A binder to this site on HxsD, a His-Xaa-Ser system protein from Bacteroidota, faced a mixed chemical problem: covering hydrophobic side chains on the target's helices while accommodating the charged residues between them.

Target sequence: MNRVLENEIVAFANAELYSKDSVFKCTYWYCNDFHCNIDIVNIEDNQYFKIVLVPLEQNKHNLKLVLKKLENDLIDFNLRDIVTKETKNIRDLLIAKAFSNGEFDENPPGEVTDPVGFNIS

Starting minibinder, 88 residues: LNRLLRYLAMDPDFVEHFEEFRRRRGGPSEEEIMEFVKGFMAIEDFFFELKVRRIPPEERERKLEEIARRYGLSERLVEAFKRALREL

All structures and binding outcomes here were computed, and none was measured. Each variant was built on the current lead and compared with it, and mutations always refer to the binder.

F40Y/A80S/E87Q was predicted to boost binding over the starting design. On helix 5, S80 hydrogen-bonded to the backbone of target A98, which alanine had only grazed. Q87 gave up a salt bridge but stayed against target K97, and Y40 kept the contact with target I95. The serine hydroxyl may have helped, though the pose also shifted and no mutation was tested alone. This became the current lead.

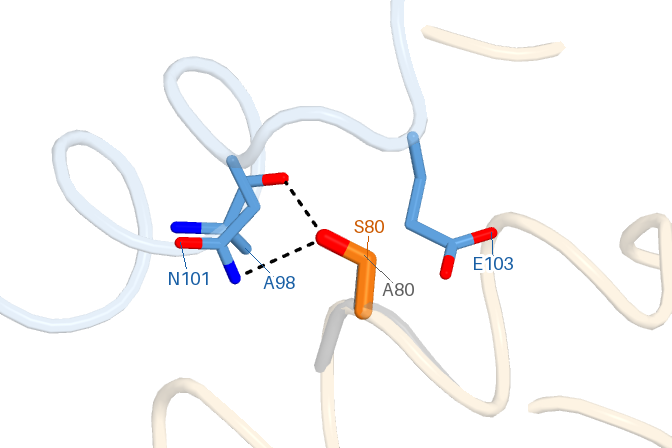
A80S near target A98, N101 and E103, with the old binder overlaid on the new pose, the old side chain gray, the new orange and target residues blue. Dashes in these pictures mark polar contacts in a single prediction; the text counts only contacts that most of the models share.

D13N/V37A/M41K came out ahead in the prediction. On helix 2, N13 traded a salt bridge with target K88 for a hydrogen bond to target D92, a partner better suited to an amide than an acid. A37 made no steady contact, and K41 sat near the like-charged target R80. The shifted pose brought binder A84 and L85 against target L94, perhaps offsetting that repulsion. All three mutations were carried forward.

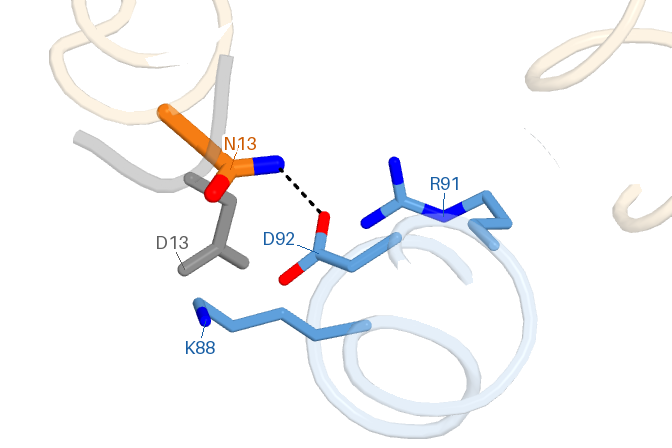
D13N beside target K88, R91 and D92.

I43K/F47A/R83H was expected to reduce affinity sharply, and no reliable complex emerged. In the current lead, I43 and F47 on helix 3 together covered target T87, I90, R91, L94 and I95, while R83 had no steady partner. Adding charge and removing a ring probably spoiled that largely nonpolar packing.

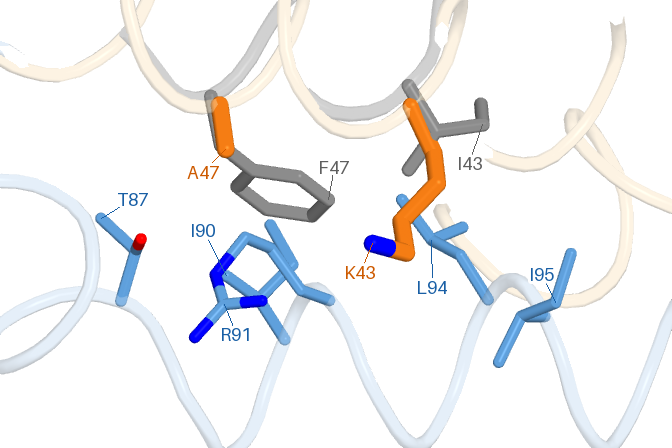
F47A and I43K with target T87, I90, R91, L94 and I95.

R25K/F47Y/L50I left predicted binding about the same, so it was not kept. Y47 preserved the phenylalanine's contacts, suggesting room for a hydroxyl, and I50 stayed off the interface. Binder K25 gained a salt bridge to target E106, without a net benefit for the variant.

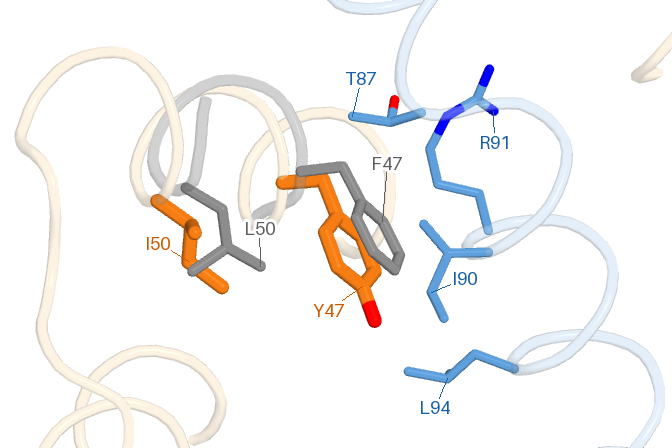
F47Y and L50I with target T87, I90, R91 and L94.

K41A/I43R/F48W fell far behind in the prediction and could not be placed with confidence. Any relief from removing the charge near target R80 was apparently outweighed. Arginine at 43 may have repelled target R91, or tryptophan may have been too bulky where F48 had met target L79, R80 and V83.

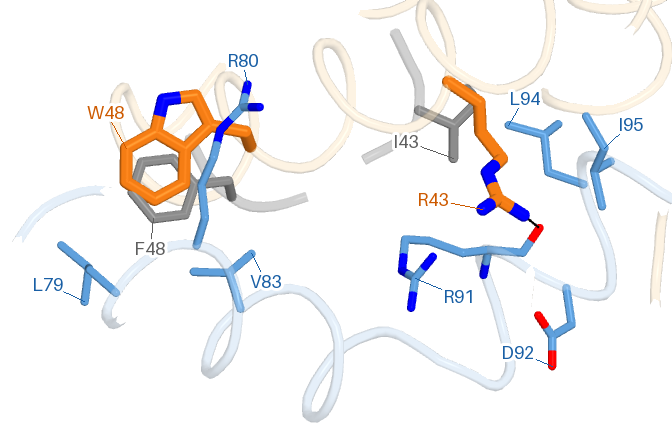
I43R and F48W with target L79, R80, V83, R91, L94 and I95.

With L4F/R24K/L77I, expected affinity hardly changed, and the current lead stayed. F4 found no steady partner, K24 lost the contact with target S100, and position 77 moved from target F99 to E103 and F104. These contacts seemed fairly adaptable.

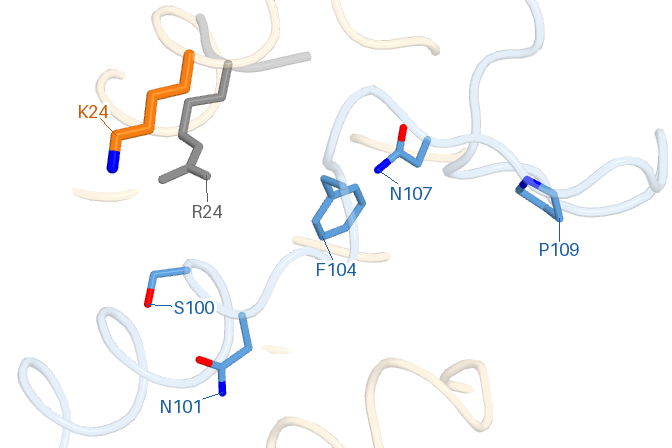
R24K with target S100, N101, F104 and N107.

Y7N/E35I/R76K was predicted to diminish binding greatly. On helix 1, Y7 had rested against target K25, Y28, W29 and F77, whereas the small, polar asparagine only brushed W29. Binder R3 also lost its backbone hydrogen bond with target Y28. Since E35 and R76 had lacked steady contacts, the missing ring was the likeliest cause.

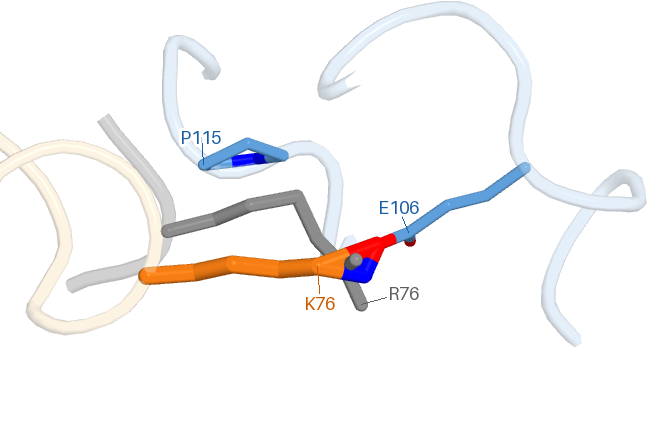
R76K with target E106 and P115, the old binder overlaid on the new pose.

F47Y/K51M/F81L came out level in the prediction and was set aside. Y47 again kept its partners. M51 lost the salt bridge to target E86 but lay against target V83 and T87, possibly a fair exchange. The smaller L81 retained target A98 and let go of F99.

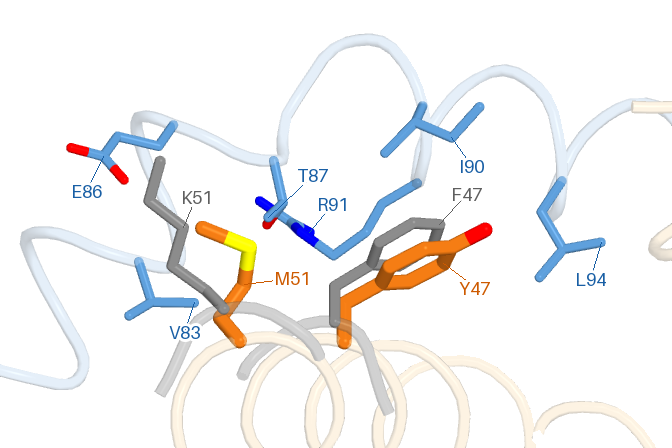
F47Y and K51M with target V83, E86, T87, I90, R91 and L94.

For H17N/F48R/L77I, a large reduction in affinity was expected. R48 lost the ring's contact with target L79 and put a positive charge beside target R80. N17 still hydrogen-bonded to target D92 but no longer covered I95, while I77 stayed on target F99. Repulsion and lost packing could both have contributed.

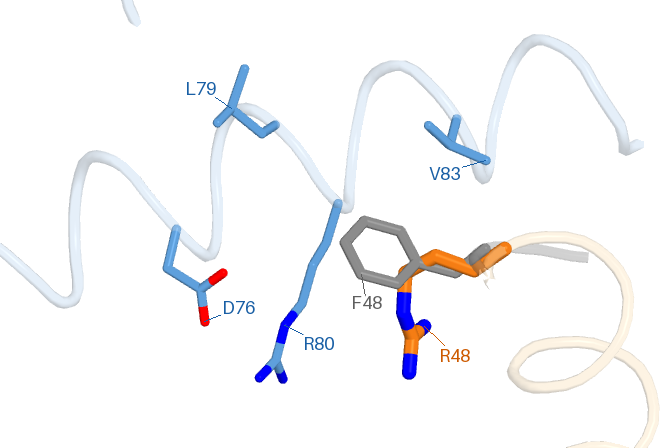
F48R beside target D76, L79, R80 and V83.

H17F/K41V/F48Y came out behind in the prediction. F17 lay against target D92, I95 and A96 but could not offer histidine's hydrogen bond to D92. Y48 kept the old contacts, and V41 had no steady ones. Covering a carboxylate with a nonpolar ring was a plausible cost, although the added hydroxyl at 48 could not be ruled out.

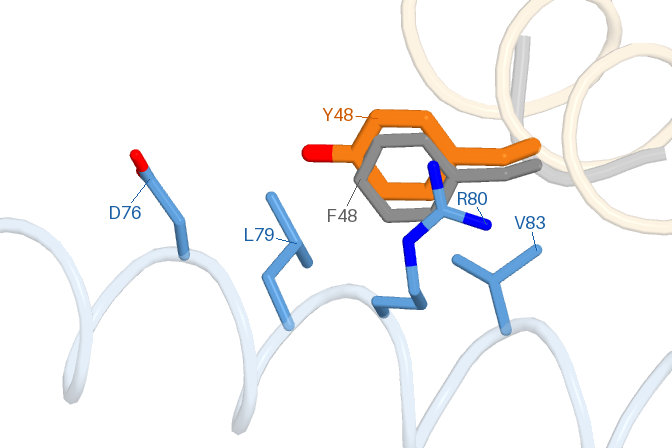
F48Y beside target D76, L79, R80 and V83.

R3E/E44T/L77Q was predicted to diminish binding severely. R3 had made a backbone hydrogen bond with target Y28 and leaned on W29 and N32, but glutamate only skimmed that patch. Q77 left target F99, as did binder F81, while T44 still met target R91. Loosening two separate aromatic patches probably explained the drop.

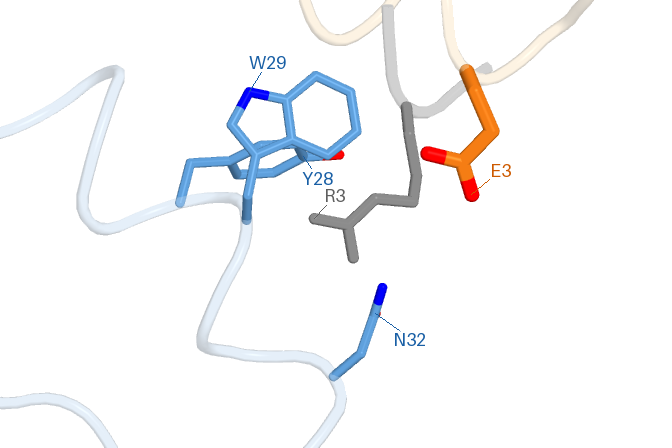
R3E with target Y28, W29 and N32.

L4V/F47Y/L88Y was expected to reduce affinity. In the shifted pose, neither Y47 nor the C-terminal Y88 reached target L94, and V4 made no steady contact. Because F47Y had appeared in neutral variants, suspicion fell more on L88Y, whose flat ring may have fitted less well than a branched leucine.

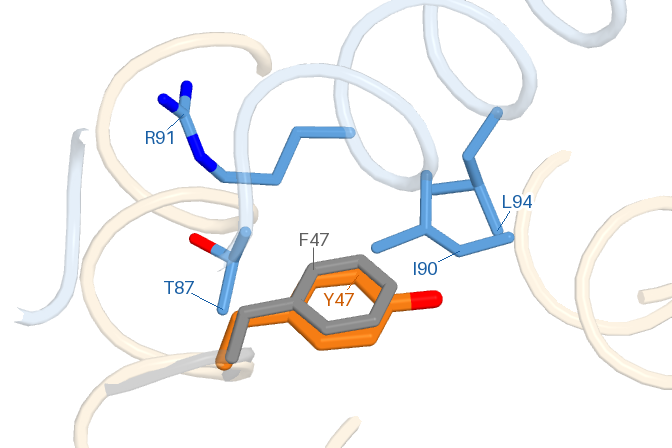
F47Y with target T87, I90, R91 and L94.

The prediction put N13Q/F36I/L88F far behind. Once more, a ring at 88 kept target I90, L93 and K97 but lost L94. The longer Q13 hydrogen-bonded to target R91 instead of D92, while I36 retained target F99 and added F104. This was consistent with a preference for leucine at 88, without isolating it.

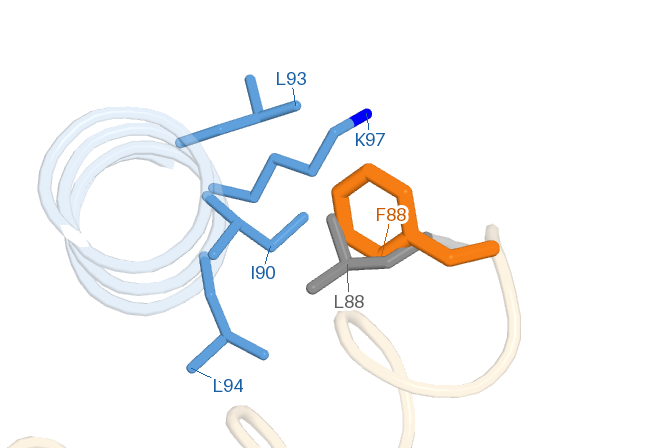
L88F with target I90, L93, L94 and K97.

R3K/R24M/E44L made little difference to predicted binding and was not adopted. K3 preserved the backbone hydrogen bond with target Y28 and added a hydrogen bond to N32, suggesting that either long, positive side chain suited this spot. L44 stayed against target R91, and M24 only grazed target F99 and S100.

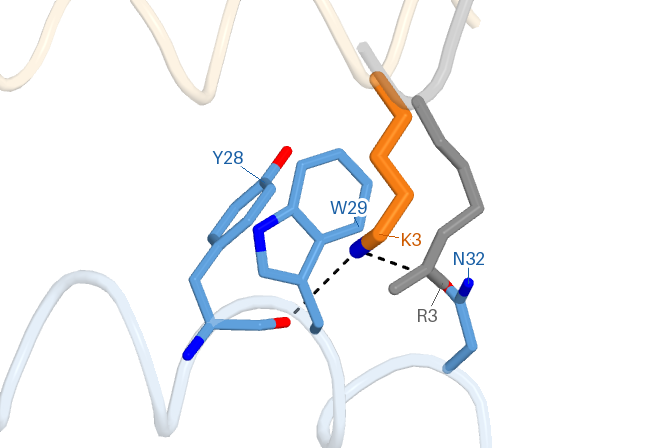
R3K with target Y28, W29 and N32.

Y7F/D11R/R76H was expected to reduce affinity steeply. F7 retained only target Y28, R11 brought a positive charge close to target K25, and binder M10 lost its hold on both residues. H76 remained off the interface. The missing hydroxyl, the repulsion or both may have unsettled helix 1.

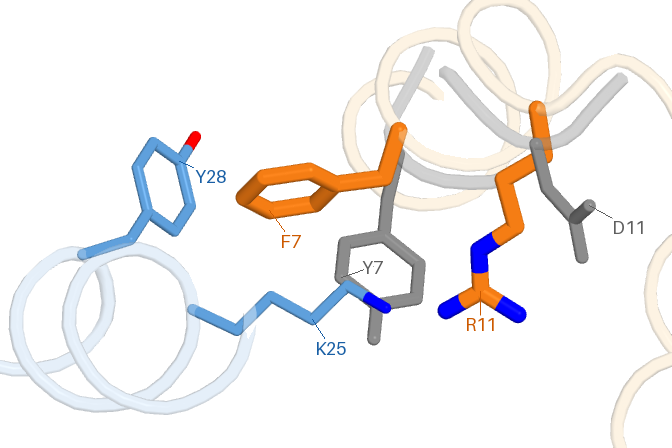
Y7F and D11R with target K25 and Y28, the old binder overlaid on the new pose.

R25V/V52T/R76E landed far behind in the prediction, with no dependable pose. The original residues had touched the target lightly at most, so the contacts did not explain this result.

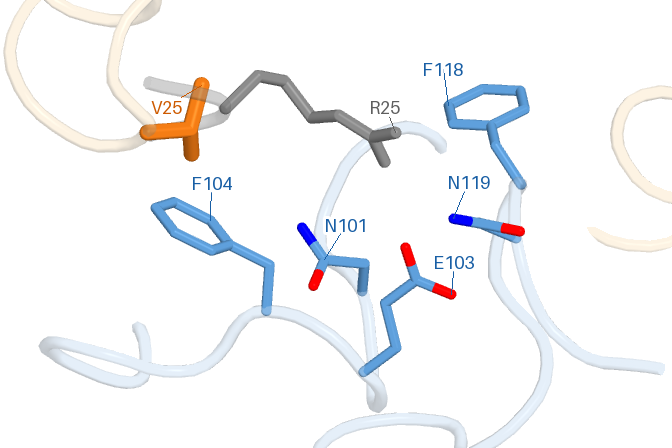
R25V with target N101, E103 and F104, the variant overlaid on the earlier design's pose.

D11T/F36H/K41Q left expected affinity essentially unchanged, and the current lead was retained. T11 hydrogen-bonded to target K25, H36 kept a ring against target F99, and Q41 removed the like charge near target R80. Binder A84 and L85 slipped off target L94, perhaps cancelling any gain.

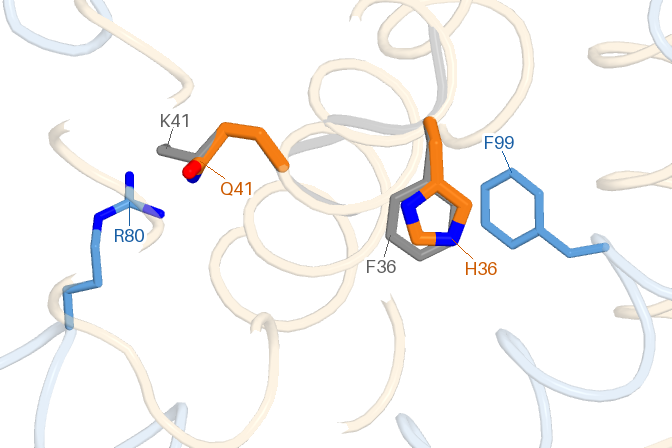
F36H and K41Q with target R80 and F99, the old binder overlaid on the new pose.

Y7E/D11Y/E35D was predicted to diminish binding heavily. E7 held only target W29, and binder R3 again lost its backbone hydrogen bond with target Y28. Y11 reached target K25 and D35 brushed target F99, but these apparently could not replace the broad packing of Y7.

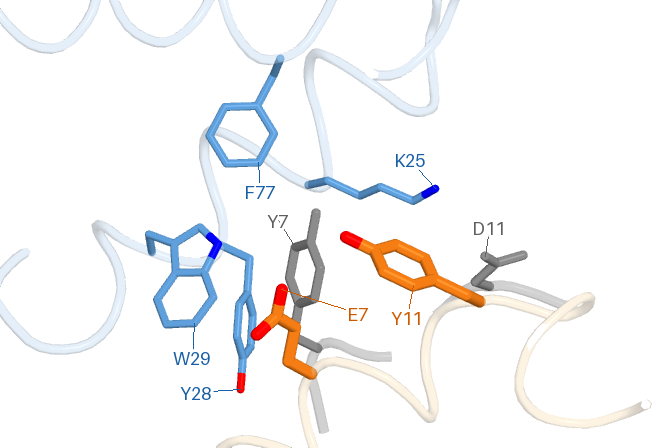
Y7E and D11Y with target K25, Y28, W29 and F77.

R25K/F47Y/K51E roughly tied with the current lead in the prediction and was not kept. E51 lay against target V83 and T87 despite the nearby negative charge of target E86, again suggesting that the salt bridge was dispensable. Y47 kept its contacts, and binder K25 made only glancing ones.

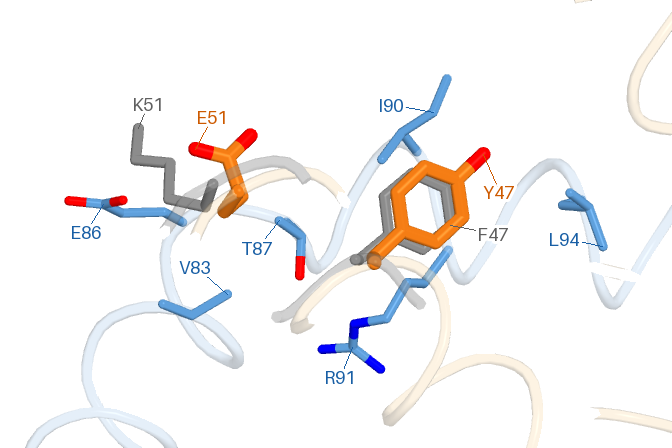
F47Y and K51E with target V83, E86, T87, I90, R91 and L94.

The best design overall combined F40Y/A80S/E87Q with D13N/V37A/M41K. It had a confidently modelled interface and was predicted to bind better than the start.

Final sequence: LNRLLRYLAMDPNFVEHFEEFRRRRGGPSEEEIMEFAKGYKAIEDFFFELKVRRIPPEERERKLEEIARRYGLSERLVESFKRALRQL

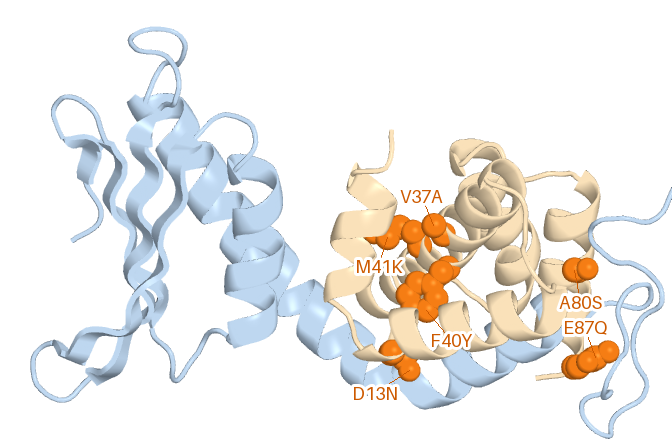
The final complex, with the target pale blue, the binder pale orange and side chains that differ from the start as orange spheres.

Because mutations came in groups, the preferences of single positions remained inferences. The predictions favored hydrophobic packing along the target's L79 to F99 stretch: isoleucine at binder position 43, phenylalanine or tyrosine at 47, phenylalanine at 48 and leucine at 88. At the patch around target Y28 and W29, they favored binder Y7 with arginine or lysine at 3. They also favored polar partners around this packing, with binder N13 and H17 bonding to target D92 and binder S80 to the backbone of target A98.

Binder positions 24, 41 and 51 appeared more forgiving. The predictions argued against positive charge at 11, 43 or 48, facing target K25, R91 and R80 respectively, and against an acid at 3, a nonpolar ring at 17, an aromatic residue at 88 or the loss of tyrosine at 7.